# Side-chain swaps in a nanobody against a DUF1653 protein

The target, a DUF1653 domain-containing protein from the Bacillus cereus group: MKYFDMYKHHKGGEYLYFGISIPLQDDEINFTLHGSGLSKVGVAKHEETLETVELYDYFGLQRSGGAGLIFTDTKIPLVIYQSTEDEGEENIWARPVDKFFGPTVLQNGKIGPRFTLKK

The starting nanobody: QVQLQESGGGLVQAGGSLRLSCAASGRFSDRYNMGWFRKAPGKEREFVAAISWSTGSTYYADSVKGRFAFSRDNAKNTVYLQMNSLKPEDTAVYYCVAKERVDGIRRYLESKFYWGQGTQVTVSS

Backbone model:
Amino acid sequence: MKYFDMYKHHKGGEYLYFGISIPLQDDEINFTLHGSGLSKVGVAKHEETLETVELYDYFGLQRSGGAGLIFTDTKIPLVIYQSTEDEGEENIWARPVDKFFGPTVLQNGKIGPRFTLKK
Amino acid sequence: QVQLQESGGGLVQAGGSLRLSCAASGRFSDRYNMGWFRKAPGKEREFVAAISWSTGSTYYADSVKGRFAFSRDNAKNTVYLQMNSLKPEDTAVYYCVAKERVDGIRRYLESKFYWGQGTQVTVSS
Repeated sequence: MKYFDMYKHHKGGEYLYFGISIPLQDDEINFTLHGSGLSKVGVAKHEETLETVELYDYFGLQRSGGAGLIFTDTKIPLVIYQSTEDEGEENIWARPVDKFFGPTVLQNGKIGPRFTLKK
Repeated sequence: QVQLQESGGGLVQAGGSLRLSCAASGRFSDRYNMGWFRKAPGKEREFVAAISWSTGSTYYADSVKGRFAFSRDNAKNTVYLQMNSLKPEDTAVYYCVAKERVDGIRRYLESKFYWGQGTQVTVSS
């Protein structure tokens, strides 16, 4: 079983961190690479828009043959994550990278990290 | 679990053909997608071809498209890579690989590639 990094949200929740997606609509990504080689592997819900984000694998881009890359049909990269209280494929979330790793107003009124790596 | 055994490599003149085989232990089912990677000296492993077990759809690297053909024989638990119009730059160790086809991001991220031992292909000029 692969272990995922865990993050703690500033309001107390704990989350499994699955990684940062590669955005297929990014003009720097060669769209022809994802044509017939893309396989849907799941869905996430966008934390801001609540829309479904489809998650893809592209078999031919796994140079090492072991790393699980995540692609999204979006213009920007997204962090993919799930509450430790959820099970299986339940409630997979997607959030812009700068919103996941960026600062927020903490409960004490100070500015600090929205998510903190646990350990 | 899947164990993979490649065969069919060898020495061939430029312009020639070889057919690689990859036999898998266990069932070839719609649970696995299959592929070929290759490793030349001084280069990183590169993708060559893949086939979806369930649909039979094939995918090729641009460098081999039109020259290589990937196929399968379900009765023999074997996939094949027909390599035609071989060039010296095709010289490499060729590896058969398998990855479990999954529905679910957690299952996908926990799945692994299974790699064969490799078979040498040498194309002389």

The site combines hydrophobic strand residues of the target (Phe18, Val41, Leu55) with loops bearing Phe59, Gln62, Ile70 and Glu89. The binder's CDR3 makes most of the contacts, while its CDR2 and framework also touch the target. Numbering is sequential along each chain and follows no antibody scheme.

All structures and outcomes here are computed predictions, and no binding has been measured. Each candidate is made from the baseline, the best design so far, and compared with it.

## CDR3 and the target's loops

The first candidate, Tyr59His/Gly104Gln/Tyr108Phe/Leu109His, is inferior by the score. In the baseline, binder Tyr108 hydrogen-bonds to target Asp57, Gln62 and the Leu69 backbone, while binder Leu109 lies against target Phe4, Phe18 and Ile70. Removing the hydroxyl and making the leucine site polar may both cost something, but the candidate has no reliable pose to inspect.

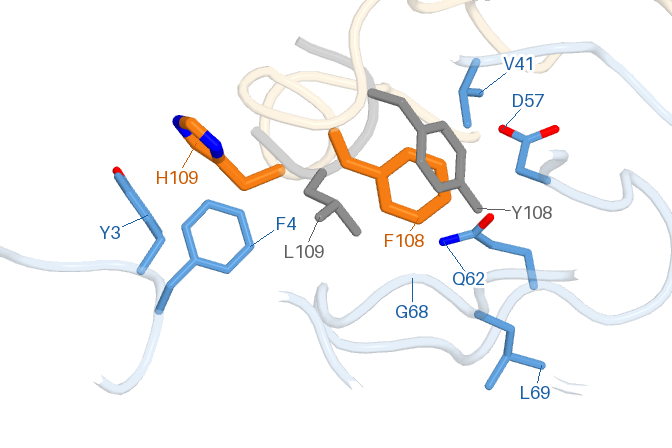
Tyr108Phe and Leu109His are shown near target Phe4, Asp57 and Gln62, with old side chains gray, new ones orange and target residues blue. Each close-up shows one of several predicted models, with close polar atoms joined by dashes; a bond that most other predictions lack is treated as absent in the text.

Gly35Glu/Tyr108Thr/Leu109Ala/Glu110Asp is predicted to be harmful, and its placement is uncertain. Shortening binder residues 108 and 109 probably sacrifices packing, and the CDR1 swap introduces a charge near target Phe59.

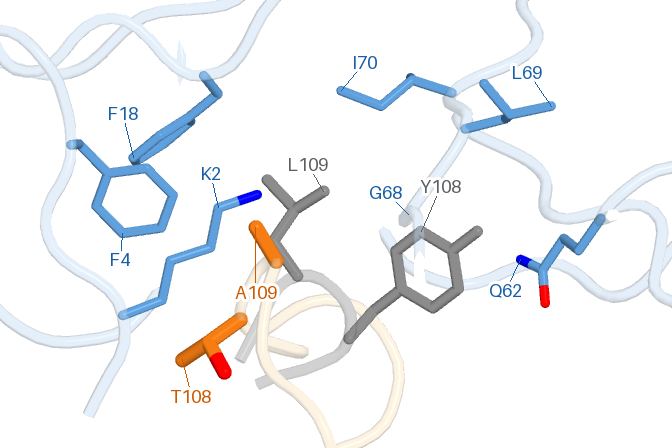
Tyr108Thr and Leu109Ala are laid onto the baseline pose beside target Phe4, Phe18 and Ile70.

Arg107Ile/Phe113Val is predicted to be harmless but brings no gain, so the baseline stays. Binder residue 107 bonds to target Glu89 through its backbone, which isoleucine also does. Valine at 113 keeps contact with target Gln62 and gives up Phe59 and Gly66, suggesting that the aromatic ring is dispensable.

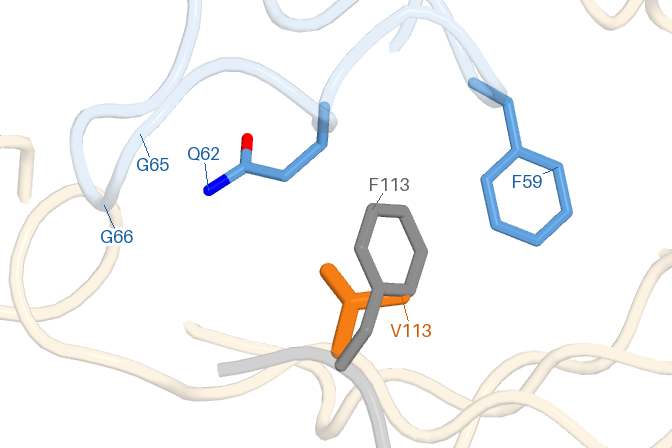
Phe113Val is shown with target Phe59, Gln62 and Gly66.

## CDR1 and the rim of the site

Arg31Asn/Asn33Leu, in CDR1, is superior by the score and becomes the baseline. Position 31 has no stable target contact before or after. Leu33, however, rests against target Phe59, which the asparagine did not engage. Pairing a hydrophobic side chain with that ring is the likelier source of the gain, although the swaps are not tested separately.

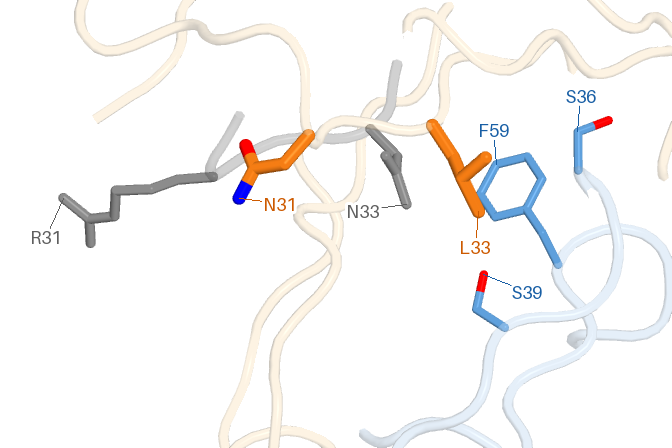
Asn33Leu and Arg31Asn are shown with target Ser36, Ser39 and Phe59.

The predicted effect of Arg101Asn/Glu110Ile is strongly negative. Both CDR3 residues are peripheral in the baseline: Arg101 grazes target Ser39, and Glu110 grazes target Met1 and Lys2. Such light contacts do not explain why the candidate loses a dependable pose.

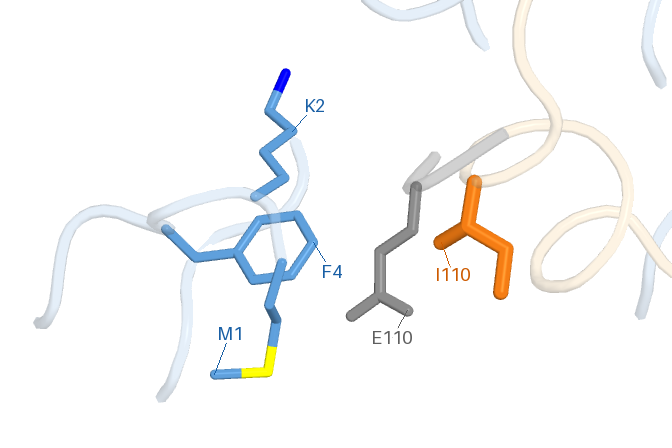
Glu110Ile is laid onto the baseline pose near target Met1, Lys2 and Phe4.

## The hydrophobic patch and its neighbors

Ser57Gln/Tyr59Phe/Ile105Phe/Arg106Ser is a much poorer predicted binder and cannot be placed with confidence. In the baseline, Ile105 sits among target Leu55, Ile70 and Ile92, while binder Arg106 lies along target Phe18 and Glu89 and hydrogen-bonds to Gln82. Phenylalanine may crowd the patch, and serine probably lacks the reach to replace arginine.

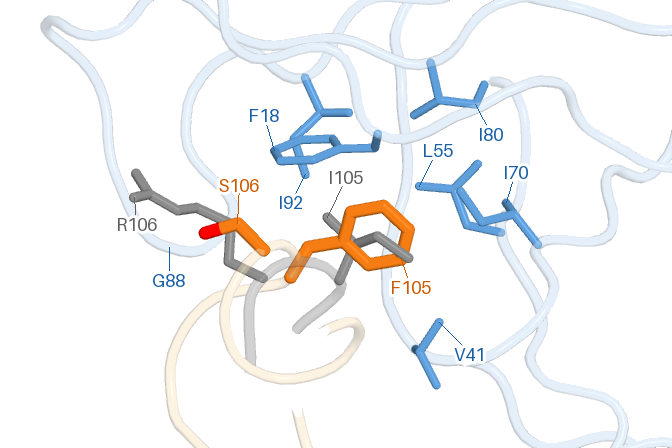
Ile105Phe and Arg106Ser are shown with target Phe18, Leu55, Ile70 and Ile92.

Tyr59Ala/Val102His/Ile105Leu/Tyr108Lys is inferior by the score. Yet Leu105 preserves the hydrophobic packing and backbone bonds, and binder Lys108 and Lys99 both form salt bridges with target Asp57. The losses are the tyrosine's contacts from position 108 to target Gln62 and Gly68, its packing against Leu69, and most of the CDR2 contact with target Ser36. These may outweigh the new charge pairs.

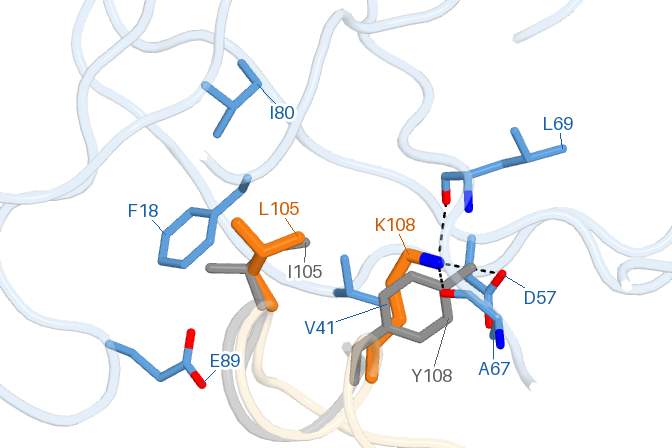
Tyr108Lys and Ile105Leu appear with target Phe18, Val41 and Asp57.

Ile105Pro/Phe113Leu is predicted to be very harmful, leaving no trustworthy pose. The baseline's residue 105 makes a backbone-to-backbone hydrogen bond with target Val41. Proline lacks an amide hydrogen and restricts the backbone, so it plausibly disrupts this pairing.

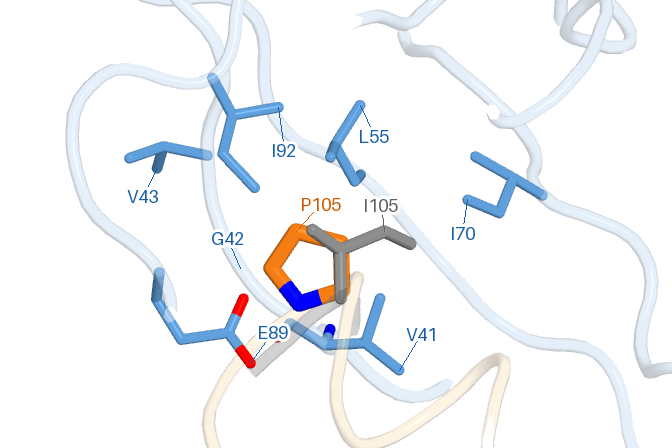
Ile105Pro is shown beside target Val41, Leu55 and Ile70.

Leu33Phe/Ile105Thr/Arg106Ile/Arg107Lys is far inferior by the score. With the pose unresolved, the cause must be inferred. Threonine brings a hydroxyl to the hydrophobic patch, and isoleucine cannot reproduce the arginine's side-chain bond to target Gln82.

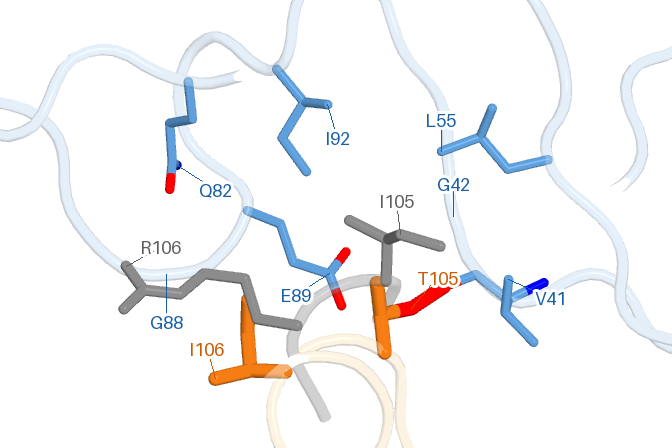
Ile105Thr and Arg106Ile appear with target Leu55, Gln82 and Glu89.

For Tyr108Leu/Phe113Met the predicted effect is about neutral, and neither swap is kept. Leu108 retains only packing against target Asp57, while Met113 takes over the contacts with target Phe59 and Gln62. Binder Ile105 loses its backbone bond to target Val41 but gains contact with Phe18, and binder Lys99 gains a salt bridge to target Asp57. These gains may compensate for the losses.

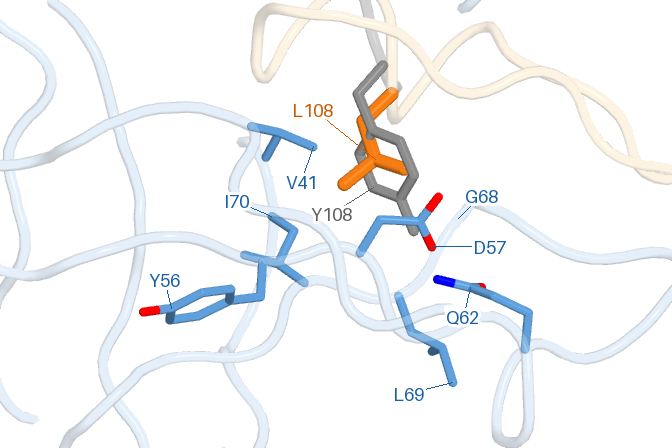
Tyr108Leu is shown with target Val41, Asp57, Gln62 and Leu69.

Leu33Tyr/Thr58Tyr/Arg101Asn/Ile105Leu gives a far poorer predicted binder, with no settled placement. Leucine at 105 fitted the patch in an earlier candidate, so suspicion falls also on the loss of Arg101 and on the bulkier residue 33 beside target Phe59.

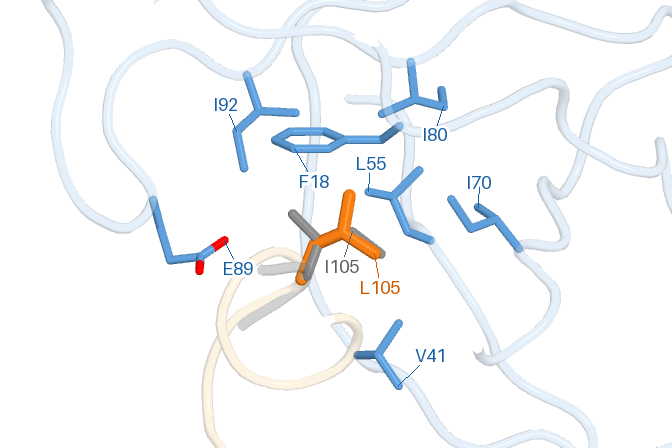
Ile105Leu is shown among target Phe18, Leu55, Ile70 and Ile92.

Tyr59Glu/Ile105Phe/Tyr108Phe/Leu109Gly has a strongly negative predicted effect. It enlarges residue 105, removes the hydrogen-bonding hydroxyl at 108 and deletes the side chain that meets target Phe4, Phe18 and Ile70. Any of these could contribute, and no credible pose is available to distinguish them.

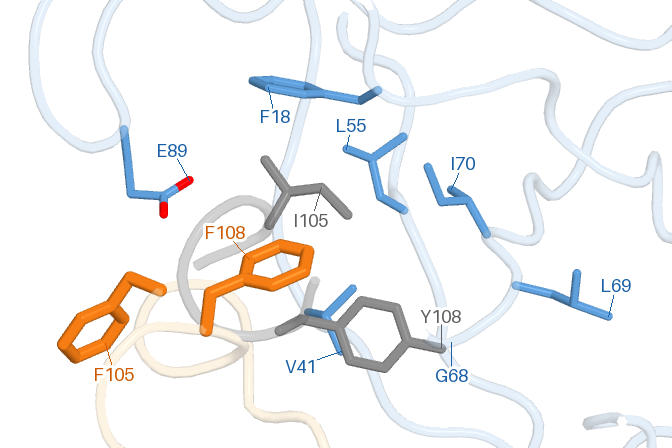
Ile105Phe and Tyr108Phe are laid onto the baseline pose near target Val41, Leu55 and Leu69.

Arg101Gln/Ile105Met is predicted to be very harmful, and its pose is again uncertain. Methionine is hydrophobic, but its long, flexible chain may suit the patch less well than branched isoleucine. The loss of Arg101 could equally be responsible.

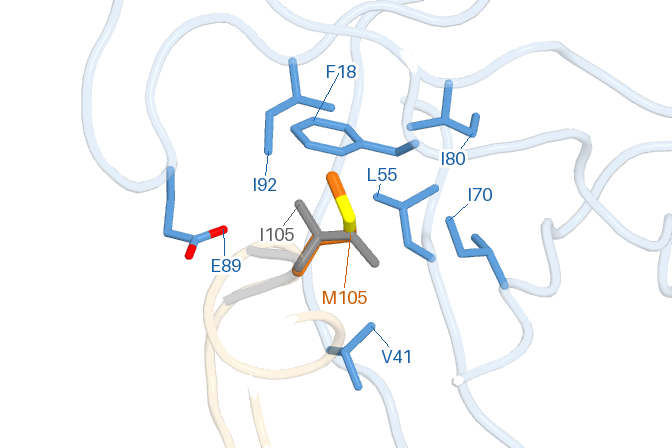
Ile105Met is shown with target Val41, Leu55, Ile70 and Ile92.

## CDR2 and the target's Phe59 loop

Thr58Val/Tyr59Phe/Lys99Tyr/Phe113Asn is a poorer predicted binder. In CDR2, residue 58 still makes no steady contact, and the new phenylalanine still meets target Ser36. The pose shifts, however: binder residues 97, 99 and 113 stop packing against target Phe59, and Tyr99 lies against target Arg63 instead. Losing this cover around the target's ring is a plausible cause.

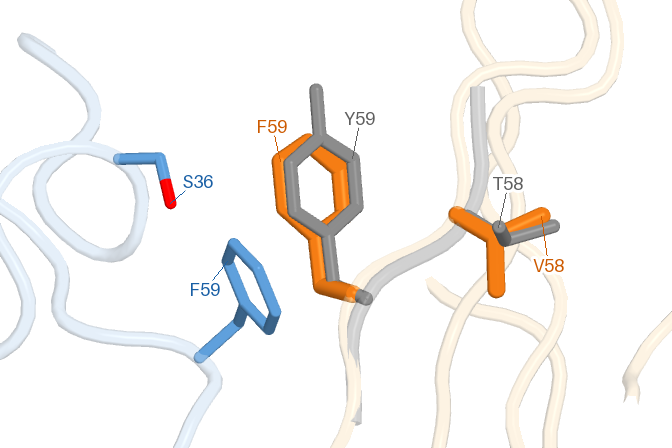
Tyr59Phe and Thr58Val appear with target Ser36 and Phe59, with the old binder laid onto the new pose.

Met34Val/Tyr59Phe/Glu110Ser/Phe113Met is far superior by the score and becomes the baseline. Binder Phe59 spreads over target His34, Ser36 and Gly37, where the preceding baseline's tyrosine packed only against Ser36. Met113 keeps contact with target Gln62, while Val34 and Ser110 remain peripheral. Elsewhere in the binder, Phe37 gains contact with target Gln62, Lys99 forms a salt bridge to target Asp57, and Arg101 settles against target Ser39, although Tyr108 loses its bond to target Gln62. The gain may reflect a distributed adjustment and cannot be assigned to one swap.

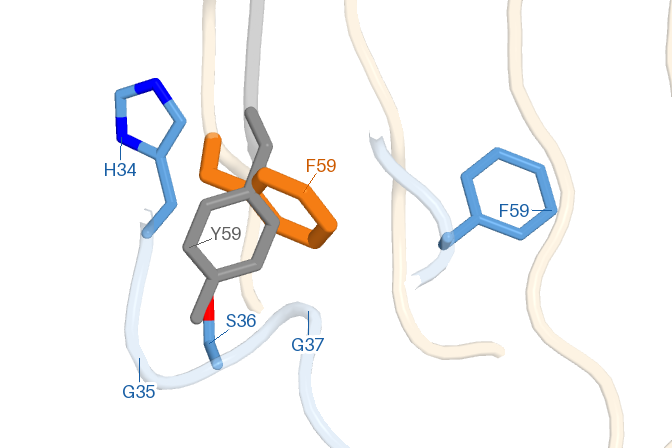
The binder's Tyr59Phe swap is shown with target His34, Ser36 and Gly37.

## The interface as a whole

The best design, a far better predicted binder than the start, carries Arg31Asn/Asn33Leu/Met34Val/Tyr59Phe/Glu110Ser/Phe113Met: QVQLQESGGGLVQAGGSLRLSCAASGRFSDNYLVGWFRKAPGKEREFVAAISWSTGSTFYADSVKGRFAFSRDNAKNTVYLQMNSLKPEDTAVYYCVAKERVDGIRRYLSSKMYWGQGTQVTVSS

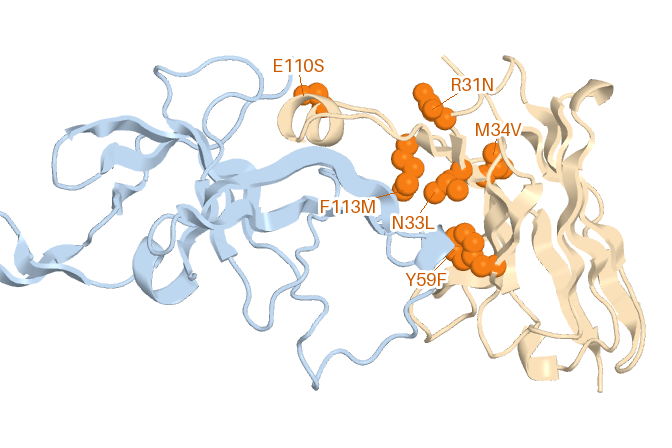
The final complex shows the target in pale blue and the binder in pale orange, with side chains that differ from the start as orange spheres.

The modelled interface is only moderately confident, and every candidate combines swaps, so preferences at single positions are inferences.

In CDR3, the predictions favor Ile105 in the target's hydrophobic patch, with the backbone of binder residues 104 and 105 free to pair with target Val41. They also favor a long hydrogen-bond donor, Arg106, reaching target Gln82, and an aliphatic Leu109 against target Phe4, Phe18 and Ile70. Binder Tyr108 and Lys99 supply a hydrogen bond and a positive charge to target Asp57, though leucine at 108 is tolerated alongside Met113 and the salt bridge alone does not ensure a gain.

Around target Phe59, the predictions favor hydrophobic cover from binder Leu33, Phe37, Phe47, Ala50 and Val97. The best design also has a phenylalanine at binder position 59 against the target's helical Ser36 and Gly37, and a nonpolar residue at binder position 113, which need not be aromatic.

The predictions disfavor proline, polar or larger residues at binder position 105, small or polar residues at 109, and replacement of Arg106. Arg101 is also best retained, since every candidate lacking it fares much worse despite its modest contact.